# Changing a nanobody against a LytTR family transcriptional regulator

The target is a LytTR family transcriptional regulator, possibly just one domain of it.

Target sequence: MDWDGNFSLMVDSEGQAGFRTIHADDILFFCVQQNQIIAHTLEEELFTGWYSLDRLWQALKLSDPRFYRTDRVYIVNLSKIKKLDREWGKIYFTEDPGPTSKHCYVARLKLSEVQSRITSLAAEGLS

Starting nanobody, numbered sequentially like the target: EVQLVESGGGVVQPGGSLRLSCVASRITLSTKTMAWYRQTPGNQRDWLATIASSGRTNYADSVKGRFTVSRDNAKNTVYLQMNSLRPEDTALYYCRDLIGNYWGQGTLVTVSS

The two are predicted to dock like this:
């Protein structure tokens, strides 16, 4: 069974506007903040209504090889990475990031695996 | 402690306009999704509008075309411009940091002839 890559996400945390469809191609990363999982695109912060990053990761790792759990609170679309600061484990999604640019982190122990996966994605034409 | 302080509420005639402000302290709003809600007595708080960190906006159908949310990151402030006000817009209006889950105290808007 093929997953179509679509997420049903909310523009407010209580779902009063219903769902909006966001394709995985537009997702930069998921993060946990204040016991909620938030999906980040370049332009928005969208609410998933999910509370377990572990369960999201279990599903995504079998569905879309671009996603990887880079640390305890992040799942990152590795195909969207434009800059990786290996000294601090900091991921950016633009070429020249500024102070307000979206970013997330990679645990130190996962840096080599992240680099390997980025390379494999490029070889498969998925980046 | 984090505080969100709304202001700009008041009494206005139907068809009138008001601009609400929400000033934040001890958090930086520029990285937050901010929202406006309103509440009438005995009811839950209704979502009205959201403004993402990028400035992208979303509106409830009941206010679309009449209300405009905006942000001024240099002043750490979010605004709600309310035009073509109706008696059913009478409510206590709140701003909220959706990411940190902080609420303001509310500012009262009364629309009556």
């Amino acid at each position: 069974m093929d997953w179509d890559g679509n997420f049903s996400l909310m523009v407010d945390s209580e779902g009063q506007a219903g769902f909006r469809t966001i394709h995985a191609d537009d997702i930069l990363f998921f993060c946990v903040q204040q016991n909620q999982i938030i999906a980040h695109t370049l332009e928005e912060e969208l609410f998933t209504g999910w509370y377990s990053l572990d369960r999201l990761w279990q599903a995504l790792k079998l569905s879309d090889p671009r996603f990887y759990r880079t640390d305890r609170v992040y799942i990152v679309n590795l195909s969207k990475i434009k800059k990786l600061d290996r000294e601090w484990g900091k991921i950016y999604f633009t070429e020249d990031p500024g102070p307000t640019s979206k970013h997330c982190y990679v645990a130190r122990l996962k840096l080599s695996e992240v680099q390997s996966r980025i390379t494999s994605l490029a070889a498969e034409g998925l980046s | 402690e984090v505080q969100l302080v709304e202001s700009g509420g008041g009494v206005v005639q139907p068809g009138g306009s008001l601009r609400l402000s929400c000033v934040a302290s001890r958090i930086t709003l520029s990285t937050k999704t901010m929202a406006w809600y309103r509440q009438t007595p005995g009811n839950q708080r209704d979502w009205l509008a959201t403004i993402a960190s990028s400035g992208r906006t979303n509106y409830a159908d009941s206010v679309k075309g009449r209300f405009t949310v905006s942000r001024d990151n240099a002043k750490n402030t979010v605004y709600l411009q309310m035009n073509s006000l109706r008696p059913e817009d009478t409510a206590l209006y709140y701003c909220r940091d959706l990411i940190g889950n902080y609420w303001g105290q509310g500012t009262l808007v009364t629309v009556s002839s």

All structures and effects described here come from computational prediction, and real binding may differ.

## 1. Arg56Phe

In the starting design, our initial template, CDR2 residue Arg56 formed salt bridges with the target's Glu43 and Glu44, packed against Glu44, and sat near the like-charged Arg20. Phenylalanine was predicted to boost binding, and this mutant became the template. The ring lay against both glutamates, suggesting that covering them mattered more than pairing with their charges.

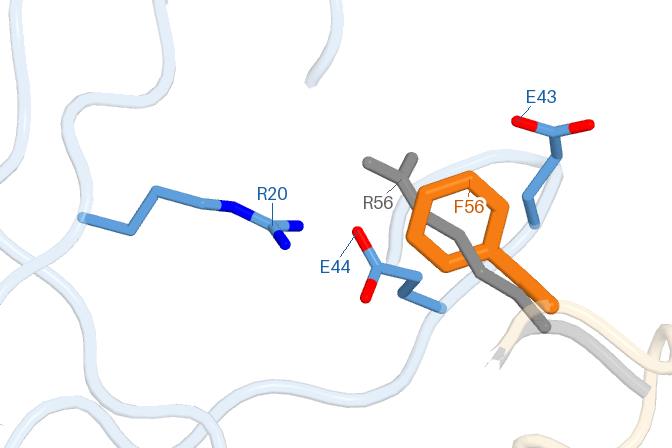
Arg56Phe beside target Arg20, Glu43 and Glu44, with the old side chain gray, the new one orange and the target's residues blue. In every panel, a dashed line is a polar contact in that particular model; some don't hold up in repeat predictions, and the text doesn't count them.

## 2. Phe56Lys

Lysine replaced the ring resting on target Glu43 and Glu44. Predicted binding was about the same, so Phe56 stayed. Lysine packed against both glutamates and restored the salt bridges, while again placing a positive charge near Arg20. That shared packing, more than charge, may explain why both residues outdid arginine.

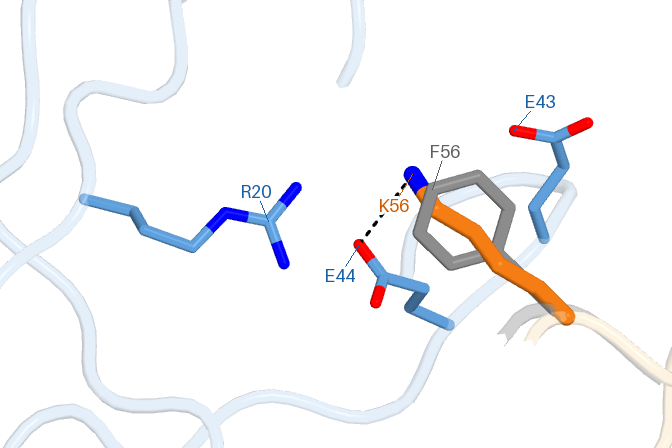
Phe56Lys with target Arg20, Glu43 and Glu44.

## 3. Ala52Arg + Ser54Arg

In CDR2, Ala52 touched target Glu44, while Ser54 packed against Glu43 and hydrogen-bonded to its backbone. The mutant was expected to be a far weaker binder and was dropped. It could not be placed reliably on the target. Despite the acidic surroundings, two arginines may have been too bulky, though neither can be blamed individually.

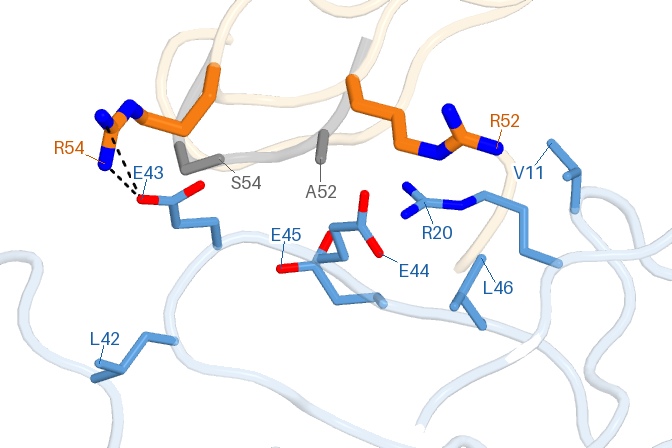
Ala52Arg + Ser54Arg near target Glu43, Glu44 and Glu45.

## 4. Ser54Lys + Leu98Ile

This mutant changed Ser54, still against target Glu43, and CDR3's Leu98, which rested on target Phe47. Together the changes were predicted to boost binding, and both entered the template.

Lys54 reached the target's Thr100, hydrogen-bonding to its side chain and backbone. Ile98 kept Phe47 and added packing against Asp12, while the neighboring binder residue Ile99 gained a backbone hydrogen bond to target Gln36. Either change, or both, could account for the gain.

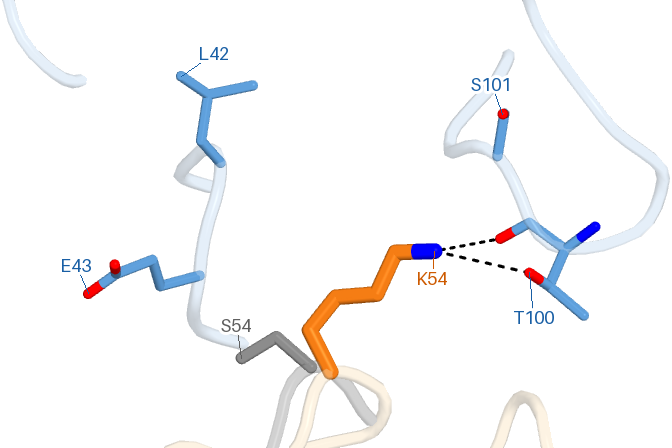
Ser54Lys with target Glu43 and Thr100.

## 5. Phe56Ser

Here Phe56, which covered target Glu43 and Glu44, became a small polar residue. Serine was predicted to diminish binding, and the template kept phenylalanine. Ser56 touched only Glu44, and the binder's Ile99 lost its bond to Gln36. This supported the idea that position 56 benefits from packing on both glutamates.

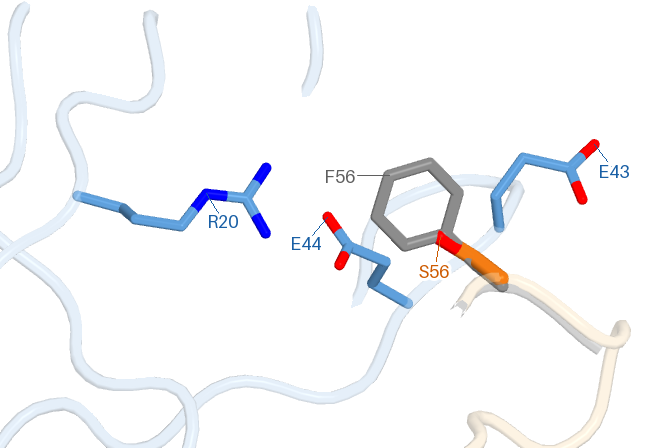
Phe56Ser with target Arg20, Glu43 and Glu44.

## 6. Asn58Lys

CDR2's Asn58 packed against target Val11 and hydrogen-bonded to Arg20 and Glu44. With lysine, predicted binding diminished sharply, so Asn58 stayed.

Lys58 gave up those contacts for a hydrogen bond to the backbone of target Ala17. The framework suffered too: Tyr37 lost its bond to target Glu14, and Trp47 lost its packing on Val11 and Asp12. Lysine's side chain can only donate hydrogen bonds, which probably made it a poor bridge between oppositely charged partners.

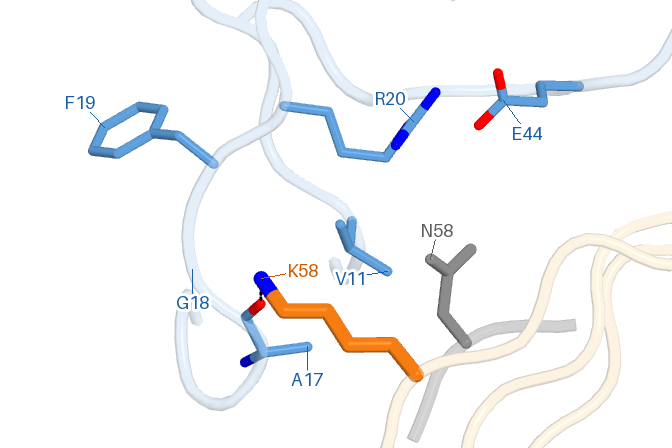
Asn58Lys among target Val11, Ala17, Arg20 and Glu44.

## 7. Thr33Lys

Thr33, in CDR1, hydrogen-bonded to target Glu45. The lysine mutant was expected to be a stronger binder and became the template.

Lys33 hydrogen-bonded to the backbones of target Val11 and Glu45 and packed against Glu45 and Phe47. The binder's Tyr37 also gained packing on Glu14. Lysine's reach probably helped, letting its carbon chain lie along the surface while its amine linked two stretches of backbone.

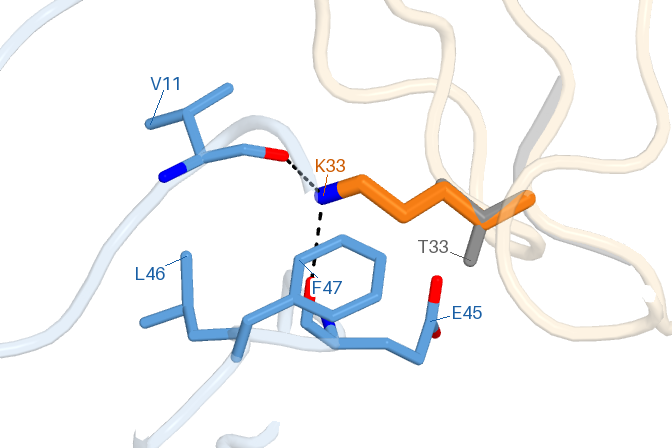
Thr33Lys with target Val11, Glu45 and Phe47.

## 8. Arg96His + Gly100Gln

In CDR3, Arg96 made a hydrogen bond to target Ser13 and a salt bridge with Glu14, while Gly100 only grazed target Gln34. The pair was predicted to diminish binding greatly and was not kept.

Gln100 hydrogen-bonded to Gln34, but the shorter, mostly neutral His96 found no lasting partner. Losing the arginine's contacts was the likelier cause, although neither change was tested alone.

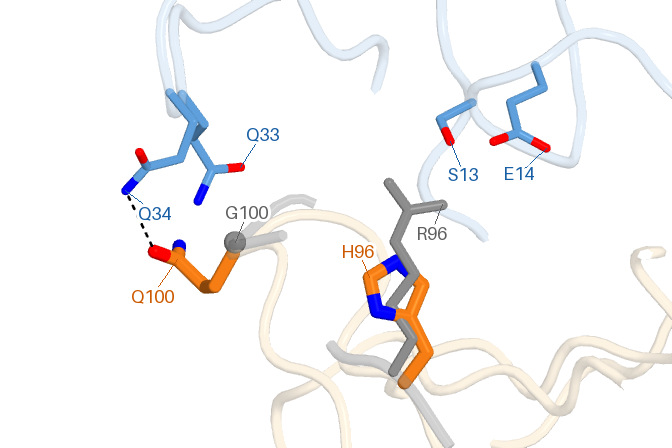
Arg96His + Gly100Gln with target Ser13, Glu14 and Gln34.

## 9. Lys33Arg + Ala52Asn

Lys33 linked the backbones of target Val11 and Glu45, and Ala52 sat against Glu44. A far weaker binder was expected from this mutant, leaving the template unchanged. No dependable binding arrangement emerged. Arginine kept the charge but has a broader tip, and asparagine is larger than alanine, so either could have crowded the interface.

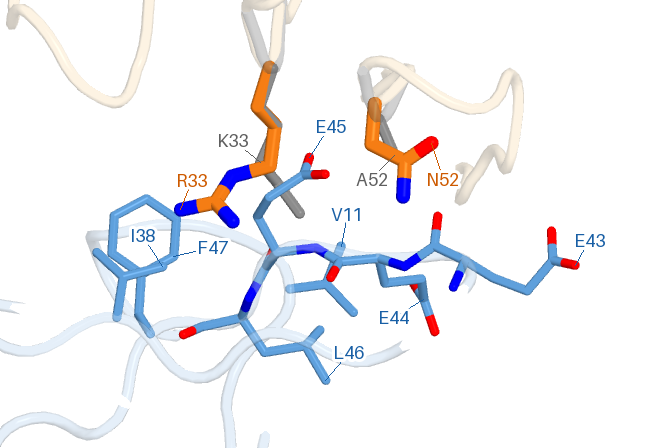
Lys33Arg + Ala52Asn overlaid on the template's pose, near target Val11, Glu44 and Glu45.

## 10. Ser53Lys + Ile99Asn

CDR2's Ser53 held target Glu45 through backbone and side-chain hydrogen bonds. CDR3's Ile99 packed against target Gln33, Ile38 and Phe47, with its backbone bonded to Gln36. Predicted binding diminished steeply, and both changes were discarded. The mutant's position on the target was uncertain. Removing the serine hydroxyl, putting an amide on a largely hydrophobic patch, or both could have been responsible.

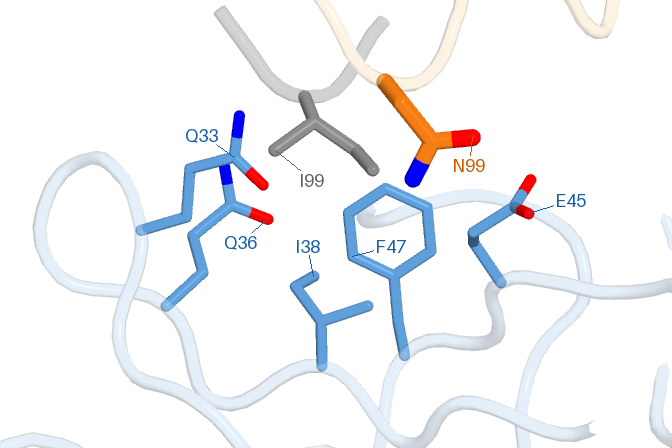
Ile99Asn with target Gln33, Gln36, Ile38 and Phe47.

## 11. Lys33Asn + Ala52Phe

These changes shortened Lys33, which reached target Val11, Glu45 and Phe47, and enlarged Ala52 beside Glu44. The mutant was expected to bind much more weakly and was set aside. The prediction did not settle on a clear complex. Asparagine may have lacked reach, or the ring may have lacked room.

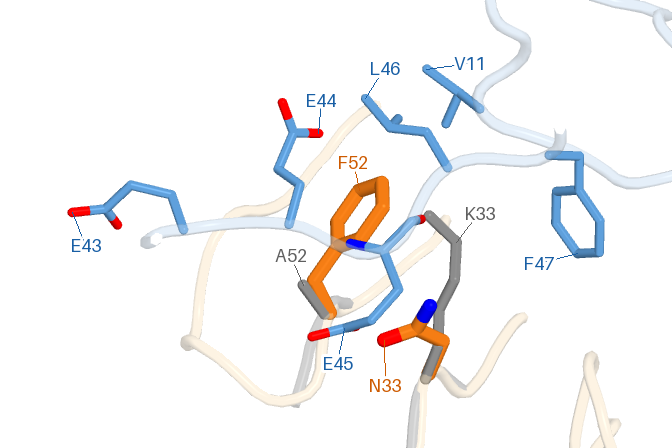
Lys33Asn + Ala52Phe overlaid on the template's pose, near target Val11, Glu44, Glu45 and Phe47.

## 12. Lys33Tyr + Asn58Tyr

Tyrosines replaced both binder residues that met target Val11: Lys33, which also contacted Glu45 and Phe47, and Asn58, which bridged Arg20 and Glu44. This was predicted to diminish binding severely, so the template stood. With no trustworthy placement to inspect, crowding by the rings and loss of hydrogen bonds remained only possible explanations.

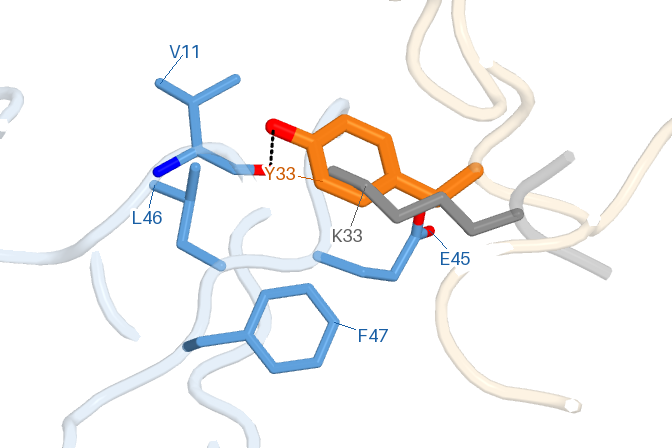
Lys33Tyr with target Val11, Glu45 and Phe47.

## 13. Asn58His

Asn58, resting on target Val11 between Arg20 and Glu44, now became histidine. Expected binding was essentially unchanged, and asparagine was retained. His58 preserved the packing and both hydrogen bonds, and added packing on Arg20. Like asparagine, histidine can both donate and accept hydrogen bonds, which plausibly explained why it served where lysine had not.

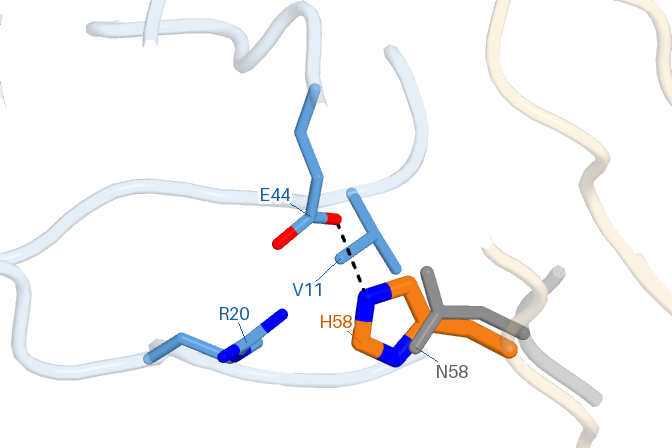
Asn58His with target Val11, Arg20 and Glu44.

## 14. Ala52Leu

This time Ala52, whose methyl group touched target Glu44, was changed alone. Leucine was predicted to make a far weaker binder and was rejected. The nanobody no longer had a well-defined position on the target. Every larger residue tried here had accompanied a similar collapse, and this single change suggested that space was tight.

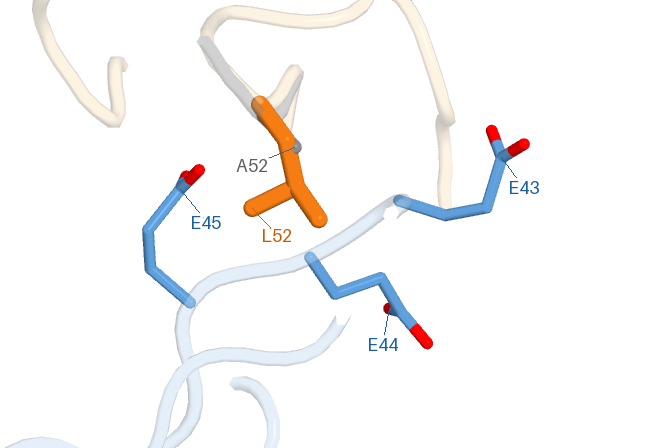
Ala52Leu overlaid on the template's pose, beside target Glu43, Glu44 and Glu45.

## 15. Gly100Ala

The binder's Gly100 made only glancing contact with target Gln34. Adding a methyl group left predicted binding about level, so glycine stayed. Ala100 likewise only brushed Gln34, suggesting that this position lay at the edge of the interface.

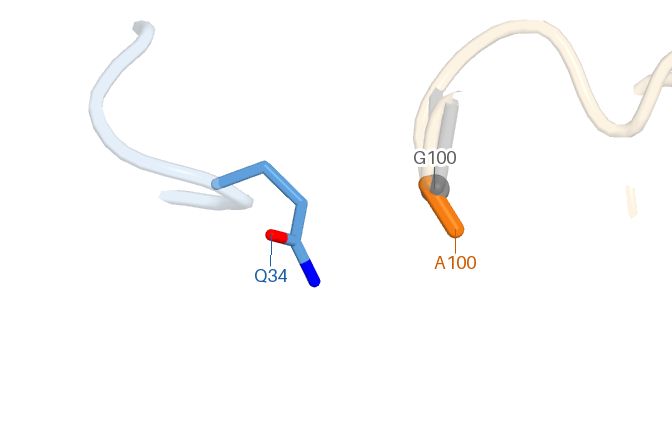
Gly100Ala beside target Gln34.

## 16. Lys54Leu + Ile99Leu

Lys54 hydrogen-bonded to target Thr100, and Ile99 nestled against target Gln33, Ile38 and Phe47. The double leucine mutant was expected to be a much weaker binder and was not adopted. Its placement on the target was unreliable. Leucine cannot make lysine's side-chain hydrogen bonds and branches differently from isoleucine, but the two effects could not be separated.

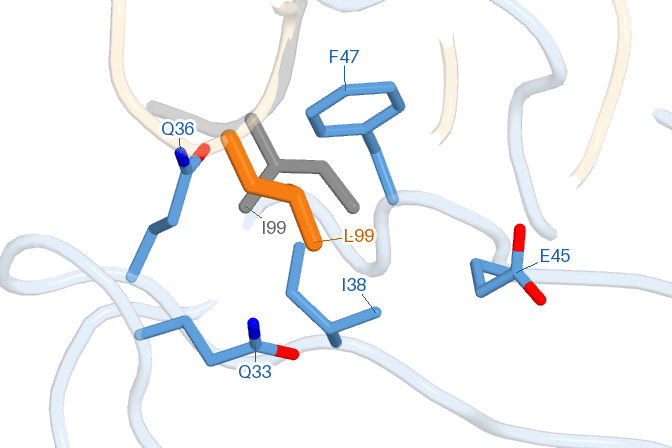
Ile99Leu overlaid on the template's pose, with target Gln33, Ile38 and Phe47.

## What the predictions favor for this target

The best design was mutant 7, carrying Thr33Lys + Ser54Lys + Arg56Phe + Leu98Ile. It was expected to be a far stronger binder than the starting nanobody, and its interface was modelled with confidence.

Final sequence: EVQLVESGGGVVQPGGSLRLSCVASRITLSTKKMAWYRQTPGNQRDWLATIASKGFTNYADSVKGRFTVSRDNAKNTVYLQMNSLRPEDTALYYCRDIIGNYWGQGTLVTVSS

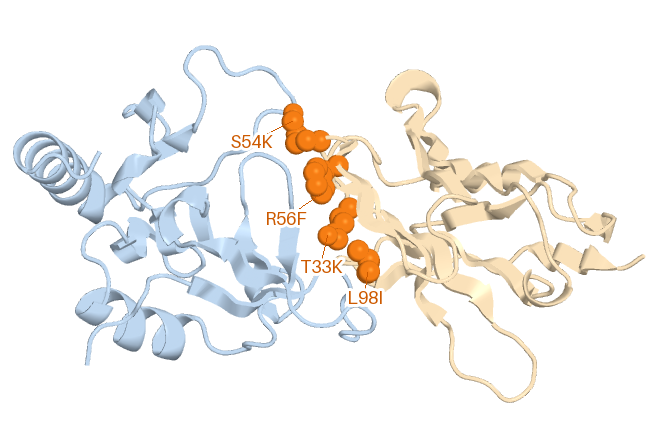
The final complex, with the target pale blue, the binder pale orange and the changed side chains as orange spheres.

Around the target's Glu43, Glu44 and Glu45, the predictions favored fit over simply adding positive charge. The binder did best with lysine at 33 reaching the target backbone, a small alanine at 52, and phenylalanine or lysine at 56 covering two glutamates. Position 58 suited asparagine or histidine, able to bond with both Arg20 and Glu44. Ser53 held Glu45 and Lys54 reached Thr100, though neither position was changed alone.

In CDR3, the favored design paired Arg96 with target Glu14 and set Ile98 and Ile99 against Phe47, with the same caveat. Position 100 tolerated glycine or alanine. Framework residues Tyr37, Arg45 and Trp47, never varied, contacted the target loop from Val11 to Ala17.

The predictions argued most clearly against enlarging Ala52, putting lysine at 58, or shrinking 56 to serine. Paired changes also counseled caution in replacing Lys33, Ser53, Lys54, Arg96 or Ile99, even with a similar residue.